The nanobody covered one flank of an HPr family phosphocarrier protein from Clostridia, where a largely hydrophobic helical patch lies beside a strand and loop bearing charged side chains. The structures were models, and every effect on binding is a prediction drawn from them.

Target: MVKREVIFRCPEDMQMKAVAMLIQKASSFRSNIWLQSGERRANGKSLLGVMSLGIQDQAELEVTAEGPDEDDALETVVAYLESSELS

Starting nanobody: QVQLQESGGGLVQAGGSLRLSCAASGSIDNIAAMGWYRQAPGKEREFVAGINRSGKIVYADSVKGRFTISRDNAKNTVYLQMNSLKPEDTAVYYCAVVVWEEDSKGGPTYEEYEYWGQGTQVTVSS

In silico complex, binder last:
């Protein structure tokens, strides 16, 4: 099991598109993936679940991955959330 | 515990419309998102539309411009207005809600629980 804290970076008008892309990337891994915002944790492969977090630009998140490809899953999800690719 | 009551499915001709309803009851104070999934014969269940507590909405690309999700907060009810229906929309439609509940071990973390309706059949004839 691996974890990392990240700052979500996303232009305001792209938030729901970013969530949809996150689900697509997370679902490609065999590992379980969770996103935590404050005291609330959601399944990173559930679009409705991640929508429920209501994450916005600059949100502080913790990503957790657990499984056979957990290192690759964590790195991919973290890189996406840090959004050097979106800015 | 959340109970879901779905209604509005049925048989309709291509080009027609249907409106699905899903009323949530029980432990509904912590509902954070509501939405719809569907499963066609021989296919995996797919996301259709969702709306979260702040009113943000997501649609699947296959239904954008034809389907509209809405919510009545006073009734804790989510609706799916389905217009310009196609035979490809034929599926069992499931209502889903996400609820945050305290960790079963009494920690400070809230964990997600998803509750599902029993499904309602939508059949679109050509």
């Amino acid at each position: 099991m691996v974890k990392r804290e990240v700052i979500f970076r996303c232009p305001e008008d792209m938030q729901m598109k970013a969530v949809a892309m996150l689900i697509q990337k997370a679902s490609s891994f065999r590992s379980n993936i969770w996103l935590q915002s404050g005291e609330r944790r959601a399944n990173g492969k559930s679009l409705l679940g991640v929508m429920s977090l209501g994450i916005q630009d600059q949100a502080e998140l913790e990503v957790t991955a657990e499984g056979p490809d957990e290192d690759d899953a964590l790195e991919t999800v973290v890189a996406y959330l840090e959004s050097s690719e979106l800015s | 515990q959340v109970q879901l009551q779905e209604s509005g499915g049925g048989l309709v001709q291509a080009g027609g419309s249907l409106r699905l309803s899903c009323a949530a009851s029980g432990s509904i104070d912590n509902i954070a998102a509501m939405g719809w999934y569907r499963q066609a014969p021989g296919k995996e269940r797919e996301f259709v539309a969702g709306i979260n507590r702040s009113g943000k909405i997501v649609y699947a690309d296959s239904v954008k411009g034809r389907f509209t999700i809405s919510r009545d907060n006073a009734k804790n009810t989510v609706y799916l207005q389905m217009n310009s229906l196609k035979p490809e929309d034929t599926a069992v439609y499931y209502c889903a809600v996400v609820v945050w509940e305290e960790d079963s071990k009494g920690g400070p973390t809230y964990e997600e629980y998803e509750y599902w309706g029993q499904g309602t059949q939508v059949t679109v004839s050509s």

Numbering runs sequentially along each chain, not by an antibody scheme. Each design was made from the incumbent, the best one up to that point. Mutations are always in the binder, and the residues they touch are the target's unless stated otherwise.

## Design 1: Y110P

Tyr110 in CDR3 lay against the target's Arg40 and made main-chain hydrogen bonds with Glu39 and Arg41. When Y110P was introduced, predicted binding improved, and this became the incumbent. Proline, having no amide hydrogen, kept only the Arg41 bond, while the binder's Thr109 gained a backbone hydrogen bond to Arg40. A stiffer loop may have repaid the lost contacts.

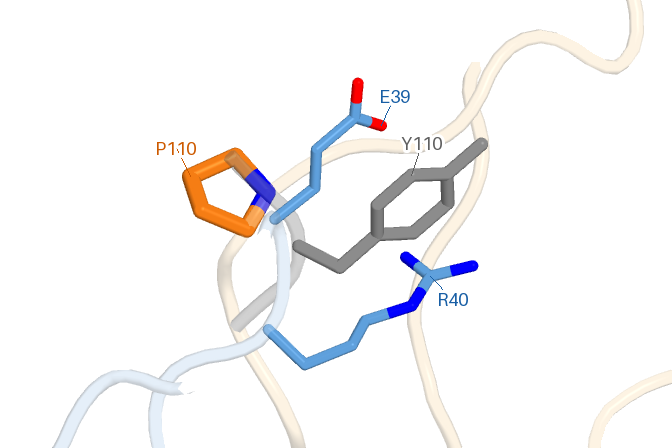
Y110P near Glu39 and Arg40, with the old side chain gray, the new one orange and target residues blue. Dashes in these pictures mark polar contacts in a single prediction; only those that persist from model to model count as bonds in the text.

## Design 2: V58L

Val58 in CDR2 rested on the helical residues Met16 and Met51. When V58L was modeled, the complex was essentially unaffected, and valine stayed. Leucine reached Ala20 and Leu47 and kept Met51, but left Met16, and the binder's Thr109 lost its bond to Arg40. It looked like an even trade.

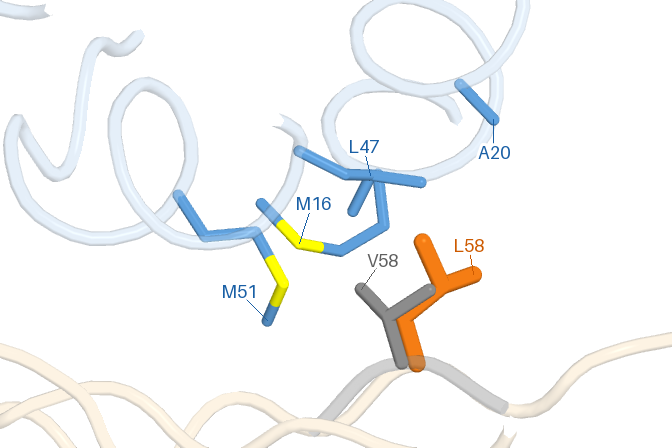
V58L beside Met16, Ala20, Leu47 and Met51.

## Design 3: P110L and E112G

In CDR3, Pro110 bonded to the Arg41 backbone, while Glu112 lay against Ala42 and Gly49 and hydrogen-bonded to Ser52. With P110L and E112G, binding was predicted to strengthen, and both were carried forward. Leu110 paired with the main chain of Glu39 and Arg41, and Gly112 with that of Arg41. The binder's Asp103 gained a salt bridge to Arg41, though Thr109 lost its Arg40 bond. CDR3 probably settled more closely along the target's strand, but neither mutation can take sole credit.

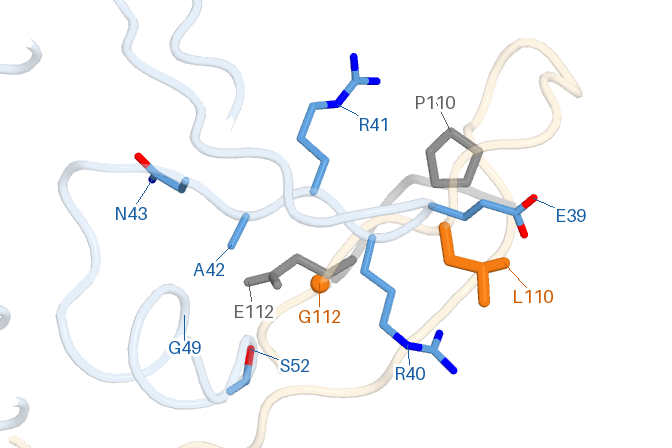
P110L and E112G alongside Glu39 to Asn43, Gly49 and Ser52.

## Design 4: P108G and G112E

Pro108 only grazed Glu39, and Gly112 held its main-chain bond to Arg41. When P108G and G112E entered the incumbent, predicted binding fell sharply, and both were dropped. Gly108 remained peripheral. Glu112 met Ala42 and Asn43, bonding to the latter's backbone, but its Arg41 pairing and the binder's Asp103 salt bridge disappeared. The glutamate may have displaced the loop, or losing the proline may have loosened it.

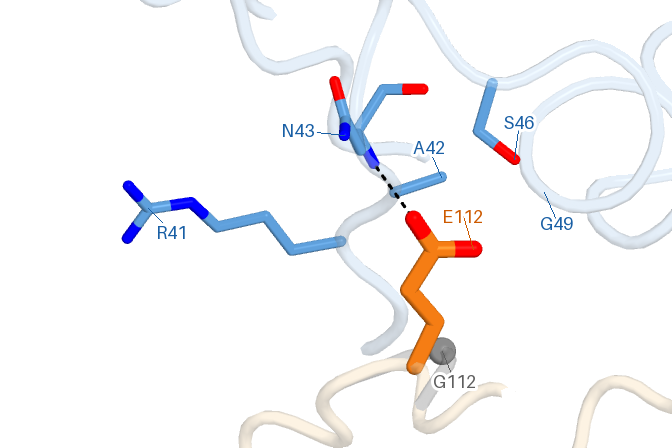
G112E near Arg41, Ala42, Asn43, Ser46 and Gly49.

## Design 5: A96F

Ala96, at the base of CDR3, made slight contact with Leu48. When A96F was modeled, the complex was strongly destabilized, so alanine stayed. The phenyl ring did reach Leu48, but the binder's Ala33, Tyr37 and Val98 already surrounded that leucine, and there was probably no room for it.

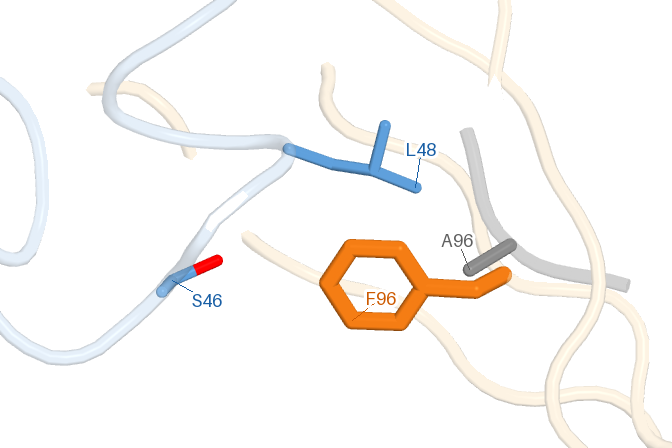
A96F near Ser46 and Leu48.

## Design 6: V58L

In this incumbent, Val58 touched Met16, Leu47 and Met51. With V58L, binding was expected to stay about the same, and the mutation was not kept. Leucine touched the same residues, so its extra carbon apparently added little.

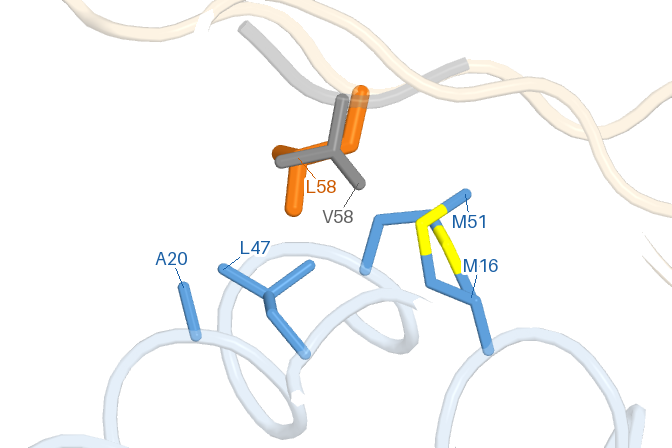
V58L among Met16, Ala20, Leu47 and Met51.

## Design 7: I51N, V58A and V98L

Ile51 in CDR2 skimmed Leu48 and Met51, Val58 sat on Met16, Leu47 and Met51, and Val98 in CDR3 touched Leu48 and Ser52. When I51N, V58A and V98L were introduced, predicted binding declined, and none was retained. Asn51 only brushed Met51, Ala58 lost Leu47, and Leu98 exchanged its partners for Gly49. Poorer coverage of the target's leucines is a plausible cause, although a polar residue at 51 could also have disturbed the nanobody's core.

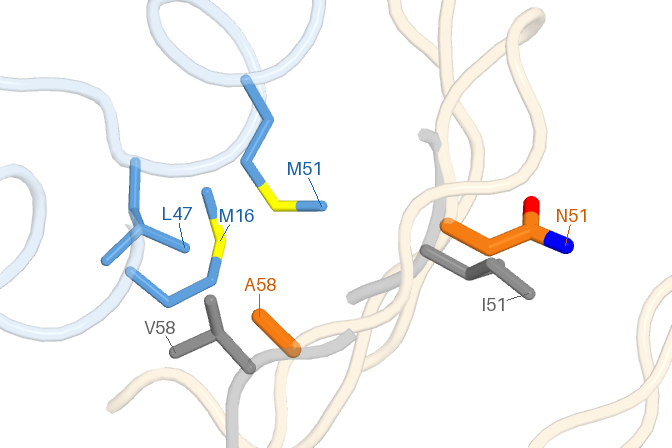
V58A and I51N near Met16, Leu47 and Met51.

## Design 8: T109I and L110Y

Thr109 leaned on Arg40, and Leu110 paired with the backbone of Glu39 and Arg41. When T109I and L110Y were modeled, the complex was about as stable as before, and the incumbent stood. Ile109 lay against Glu39 and Arg41 instead, while Tyr110 preserved the pairing, as one might expect of bonds made by the main chain.

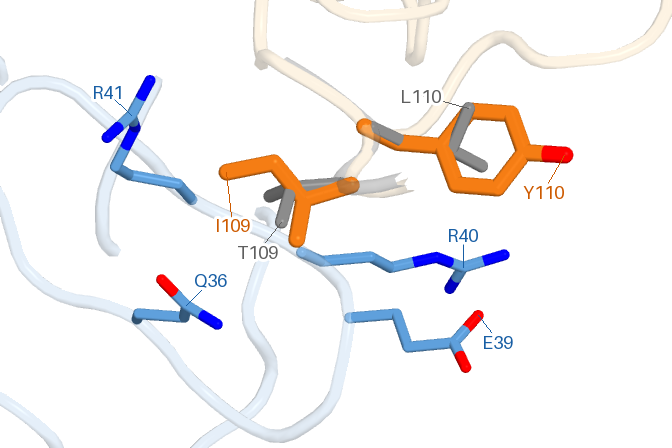
T109I and L110Y near Gln36, Glu39, Arg40 and Arg41.

## Design 9: L110A

Leu110, still paired with Glu39 and Arg41, was next shortened to alanine. With L110A, binding was predicted to weaken, and leucine stayed. The hydrogen bonds survived, so the contacts did not explain the loss. A larger side chain may have helped to shield them or brace the loop.

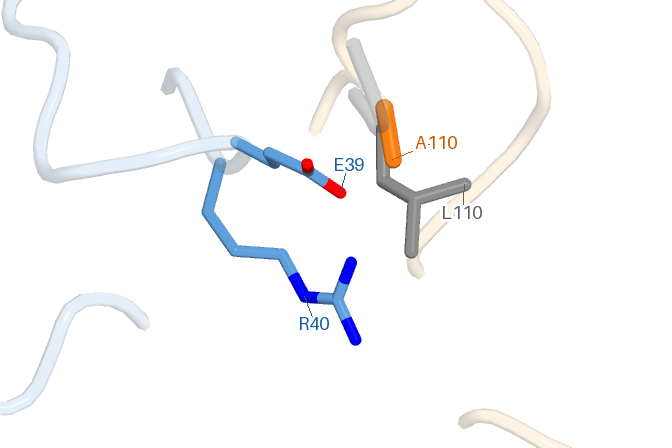
L110A beside Glu39 and Arg40.

## Design 10: L110H

The same leucine, bonded to Glu39 and Arg41, was then exchanged for histidine. When L110H was introduced, predicted binding declined, and it was discarded. The pairing again held, and the binder's Glu111 even gained contact with Trp34. Since proline and tyrosine had been accommodated, the position perhaps preferred more nonpolar surface than histidine or alanine offers.

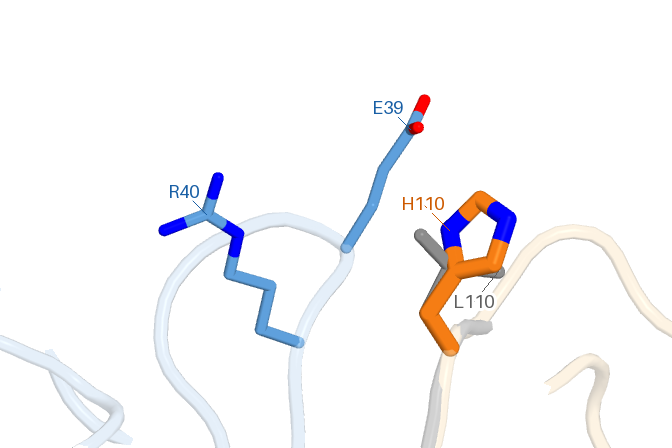
L110H beside Glu39 and Arg40.

## Design 11: W100F

Trp100 in CDR3 lay against Arg40, Ser52 and Leu53, where the target's strand meets its helix. When W100F was modeled, the complex was stabilized, giving a new incumbent. Phenylalanine kept the same partners, so the smaller ring probably fitted the junction more comfortably. The binder's Asp103 lost its salt bridge to Arg41, which suggests that it was dispensable.

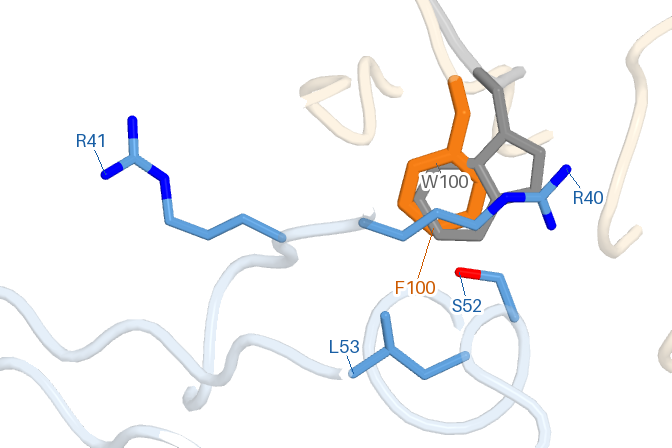
W100F among Arg40, Arg41, Ser52 and Leu53.

## Design 12: A33T, I51W and T109R

Ala33 in CDR1 sat against Leu48 and Ser52, whereas Ile51 only skimmed Met51, and Thr109 was marginally close to Gln36, Glu39 and Arg41. With A33T, I51W and T109R, binding was expected to weaken, and all were dropped. Thr33 added Met51 and a hydrogen bond to the Leu48 backbone, Trp51 remained marginal, and the binder's Glu111 met Arg41. Arg109 reached Gln36 but also put positive charge against Arg41. That repulsion, or tryptophan's bulk, may have outweighed the gains.

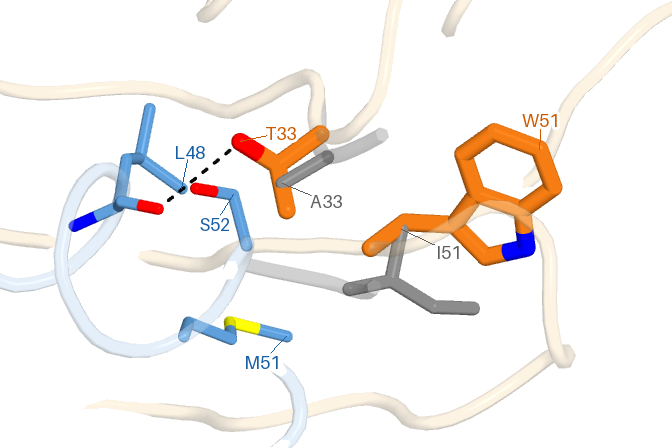
A33T and I51W near Leu48, Met51 and Ser52.

## Design 13: N30D

Asn30 in CDR1 had no lasting contact with the target. When N30D was introduced, predicted binding held steady, and the incumbent was unchanged. Aspartate formed a salt bridge with Arg40, and the binder's Glu111 touched Arg41. An exposed ion pair often does little more than repay the cost of shedding water, which may have been the case here.

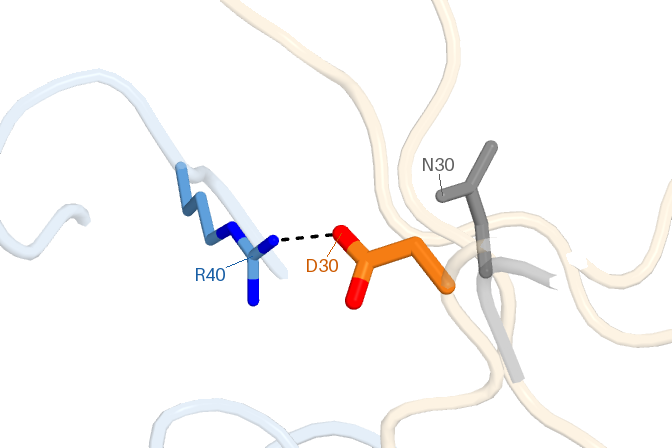
N30D and the target's Arg40.

## Design 14: G50N, I51V and G112I

Gly50 in CDR2 lay just within reach of Leu48 and Met51, Ile51 skimmed Met51, and Gly112 paired with Arg41. When G50N, I51V and G112I were modeled, the complex was severely destabilized, and the design was set aside. The nanobody could not be placed reliably, so no new contacts could be read. Side chains at either glycine might have obstructed a close approach.

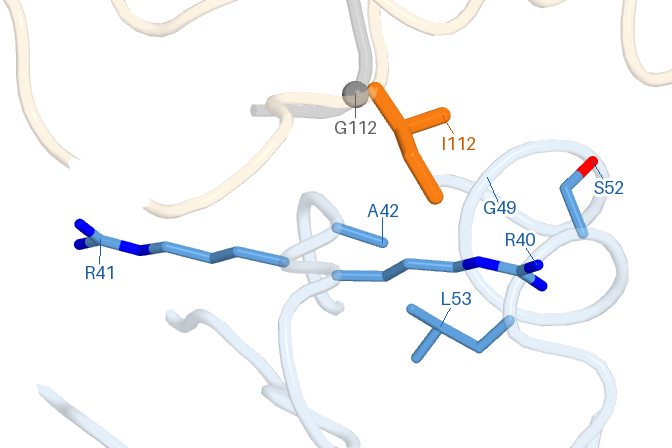
G112I with Arg40, Arg41, Ala42, Gly49, Ser52 and Leu53.

## Design 15: V58L

With Phe100 in the binder, Val58 rested on Met16 and Met51. With V58L added, binding was predicted to change little, and valine remained. Leucine kept both methionines and added Ala20, but the patch seemed to accept either side chain equally well.

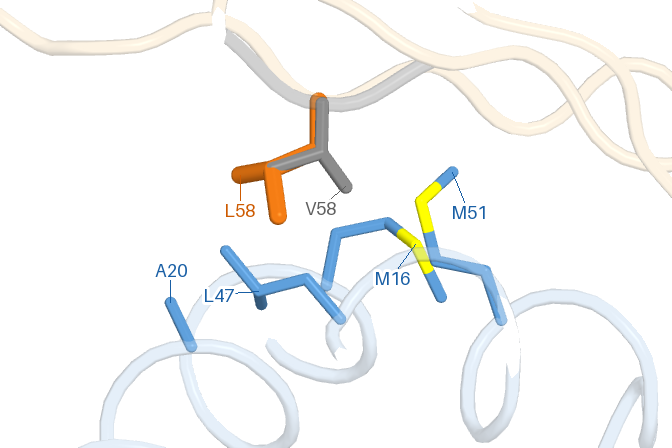
V58L facing Met16, Ala20, Leu47 and Met51.

## Design 16: A32T, V98Q and F100W

Ala32 in CDR1 touched Ser52, Val98 touched Leu48 and Ser52, and Phe100 lay among Arg40, Ser52 and Leu53. When A32T, V98Q and F100W were introduced, predicted binding dropped steeply, and none was kept. Thr32 drew back from Ser52, and Gln98 and the binder's Ala33 lost it altogether. Trp100 spread onto Arg41 and Ala42, and the binder's Glu111 met Arg41. Tryptophan had already fared worse than phenylalanine, and a polar glutamine against Leu48 probably added to the cost.

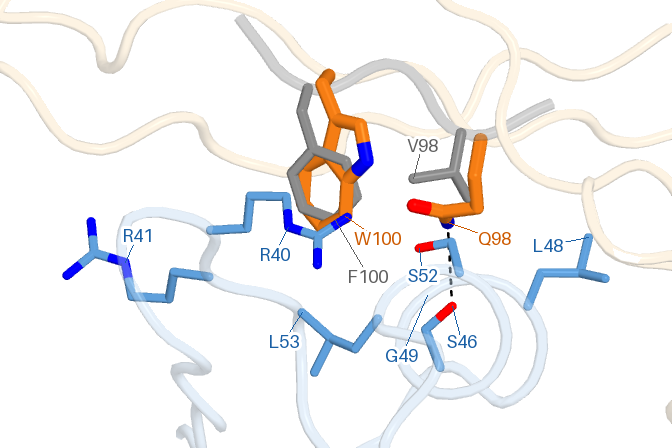
V98Q and F100W near Arg40, Arg41, Leu48, Gly49, Ser52 and Leu53.

## Design 17: N30D, A32G and V58L

Asn30 had no regular partner, Ala32 touched Ser52, and Val58 touched Met16 and Met51. When N30D, A32G and V58L were modeled, the complex was stabilized, and this became the incumbent. Asp30 formed its salt bridge with Arg40, Gly32 made only faint contact with Ser52, and Leu58 added Leu47. The binder's Leu110 now leaned on Arg40, although its Arg53 also came near that like charge. N30D and V58L had each been neutral alone, so the gain may have come from glycine letting CDR1 adjust, or from the combination.

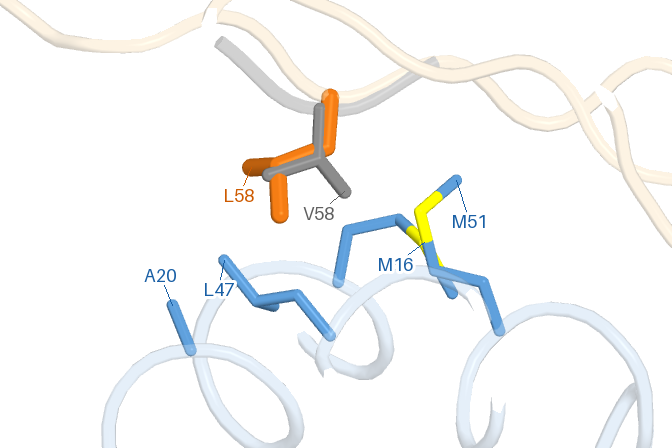
V58L with Met16, Ala20, Leu47 and Met51.

## Design 18: P108N

Pro108 lay at the rim, just brushing Glu39. With P108N, binding was expected to stay about the same, and proline was retained. Asparagine was equally peripheral. That tolerance hints that Glu112 was the greater problem in design 4, though glycine at 108 was never tested alone.

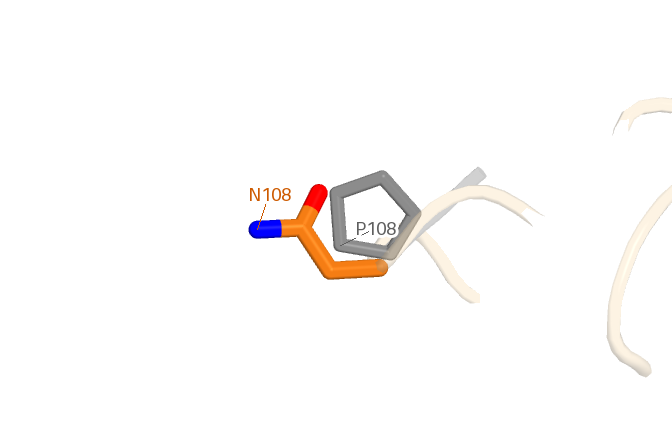
P108N, with no target residue close enough to be drawn.

## Design 19: T109I

Thr109 made only glancing contact with Gln36, Glu39 and Arg41. When T109I was introduced, predicted binding held steady, and threonine stayed. Isoleucine sat more fully against Gln36 and Glu39, but these polar residues probably offered little reward for a hydrophobic side chain.

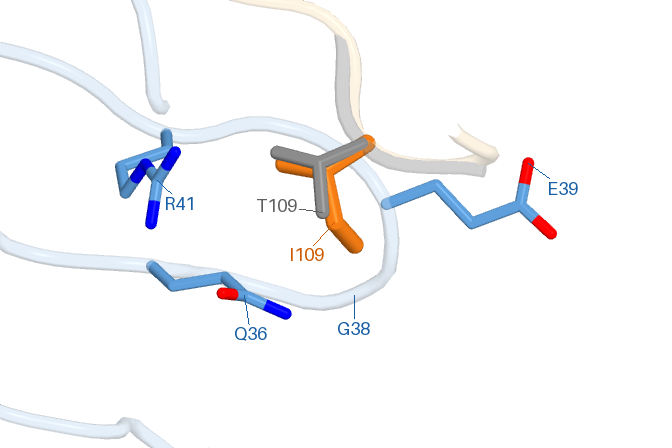
T109I near Gln36, Gly38, Glu39 and Arg41.

## What the target wanted

The best overall was design 17, carrying N30D, A32G, V58L, W100F, Y110L and E112G. Its interface was modeled with confidence, and its predicted binding was far better than the starting nanobody's.

Final nanobody: QVQLQESGGGLVQAGGSLRLSCAASGSIDDIGAMGWYRQAPGKEREFVAGINRSGKILYADSVKGRFTISRDNAKNTVYLQMNSLKPEDTAVYYCAVVVFEEDSKGGPTLEGYEYWGQGTQVTVSS

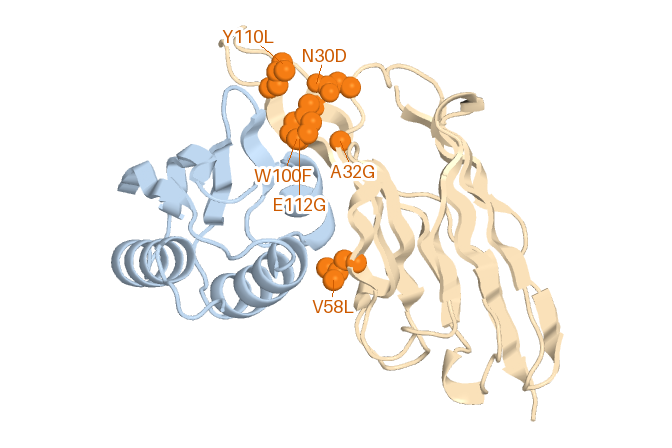
The final complex, with the target pale blue, the binder pale orange and side chains that differ from the start as orange spheres.

On the helical patch, the predictions favored closely fitted nonpolar side chains. The binder's Ala33, Tyr37 and Val98 enclosed the target's Leu48, Phe47 covered Leu47, and valine or leucine at 58 served Met16, Leu47 and Met51. The binder's Asn52 and Glu114 added hydrogen bonds to the Met51 backbone and Ser46. At 100, between Arg40 and the helix, phenylalanine was preferred to tryptophan.

Along the target's Glu39 to Arg41, the predictions favored main-chain pairing with CDR3, with a substantial, largely nonpolar residue such as leucine at 110 and glycine at 112. The binder's Asp30 and Glu111 complemented Arg40 and Arg41, although the Asp30 salt bridge brought no clear gain alone. Positions 108 and 109 tolerated some change.

The models argued most directly against phenylalanine at 96 and alanine or histidine at 110. Side chains on Gly50 or Gly112, glutamine at 98 and arginine at 109 were also suspect, though they were tested only in combination. Throughout, added contacts were a poor guide to predicted binding, and fit appeared to matter more.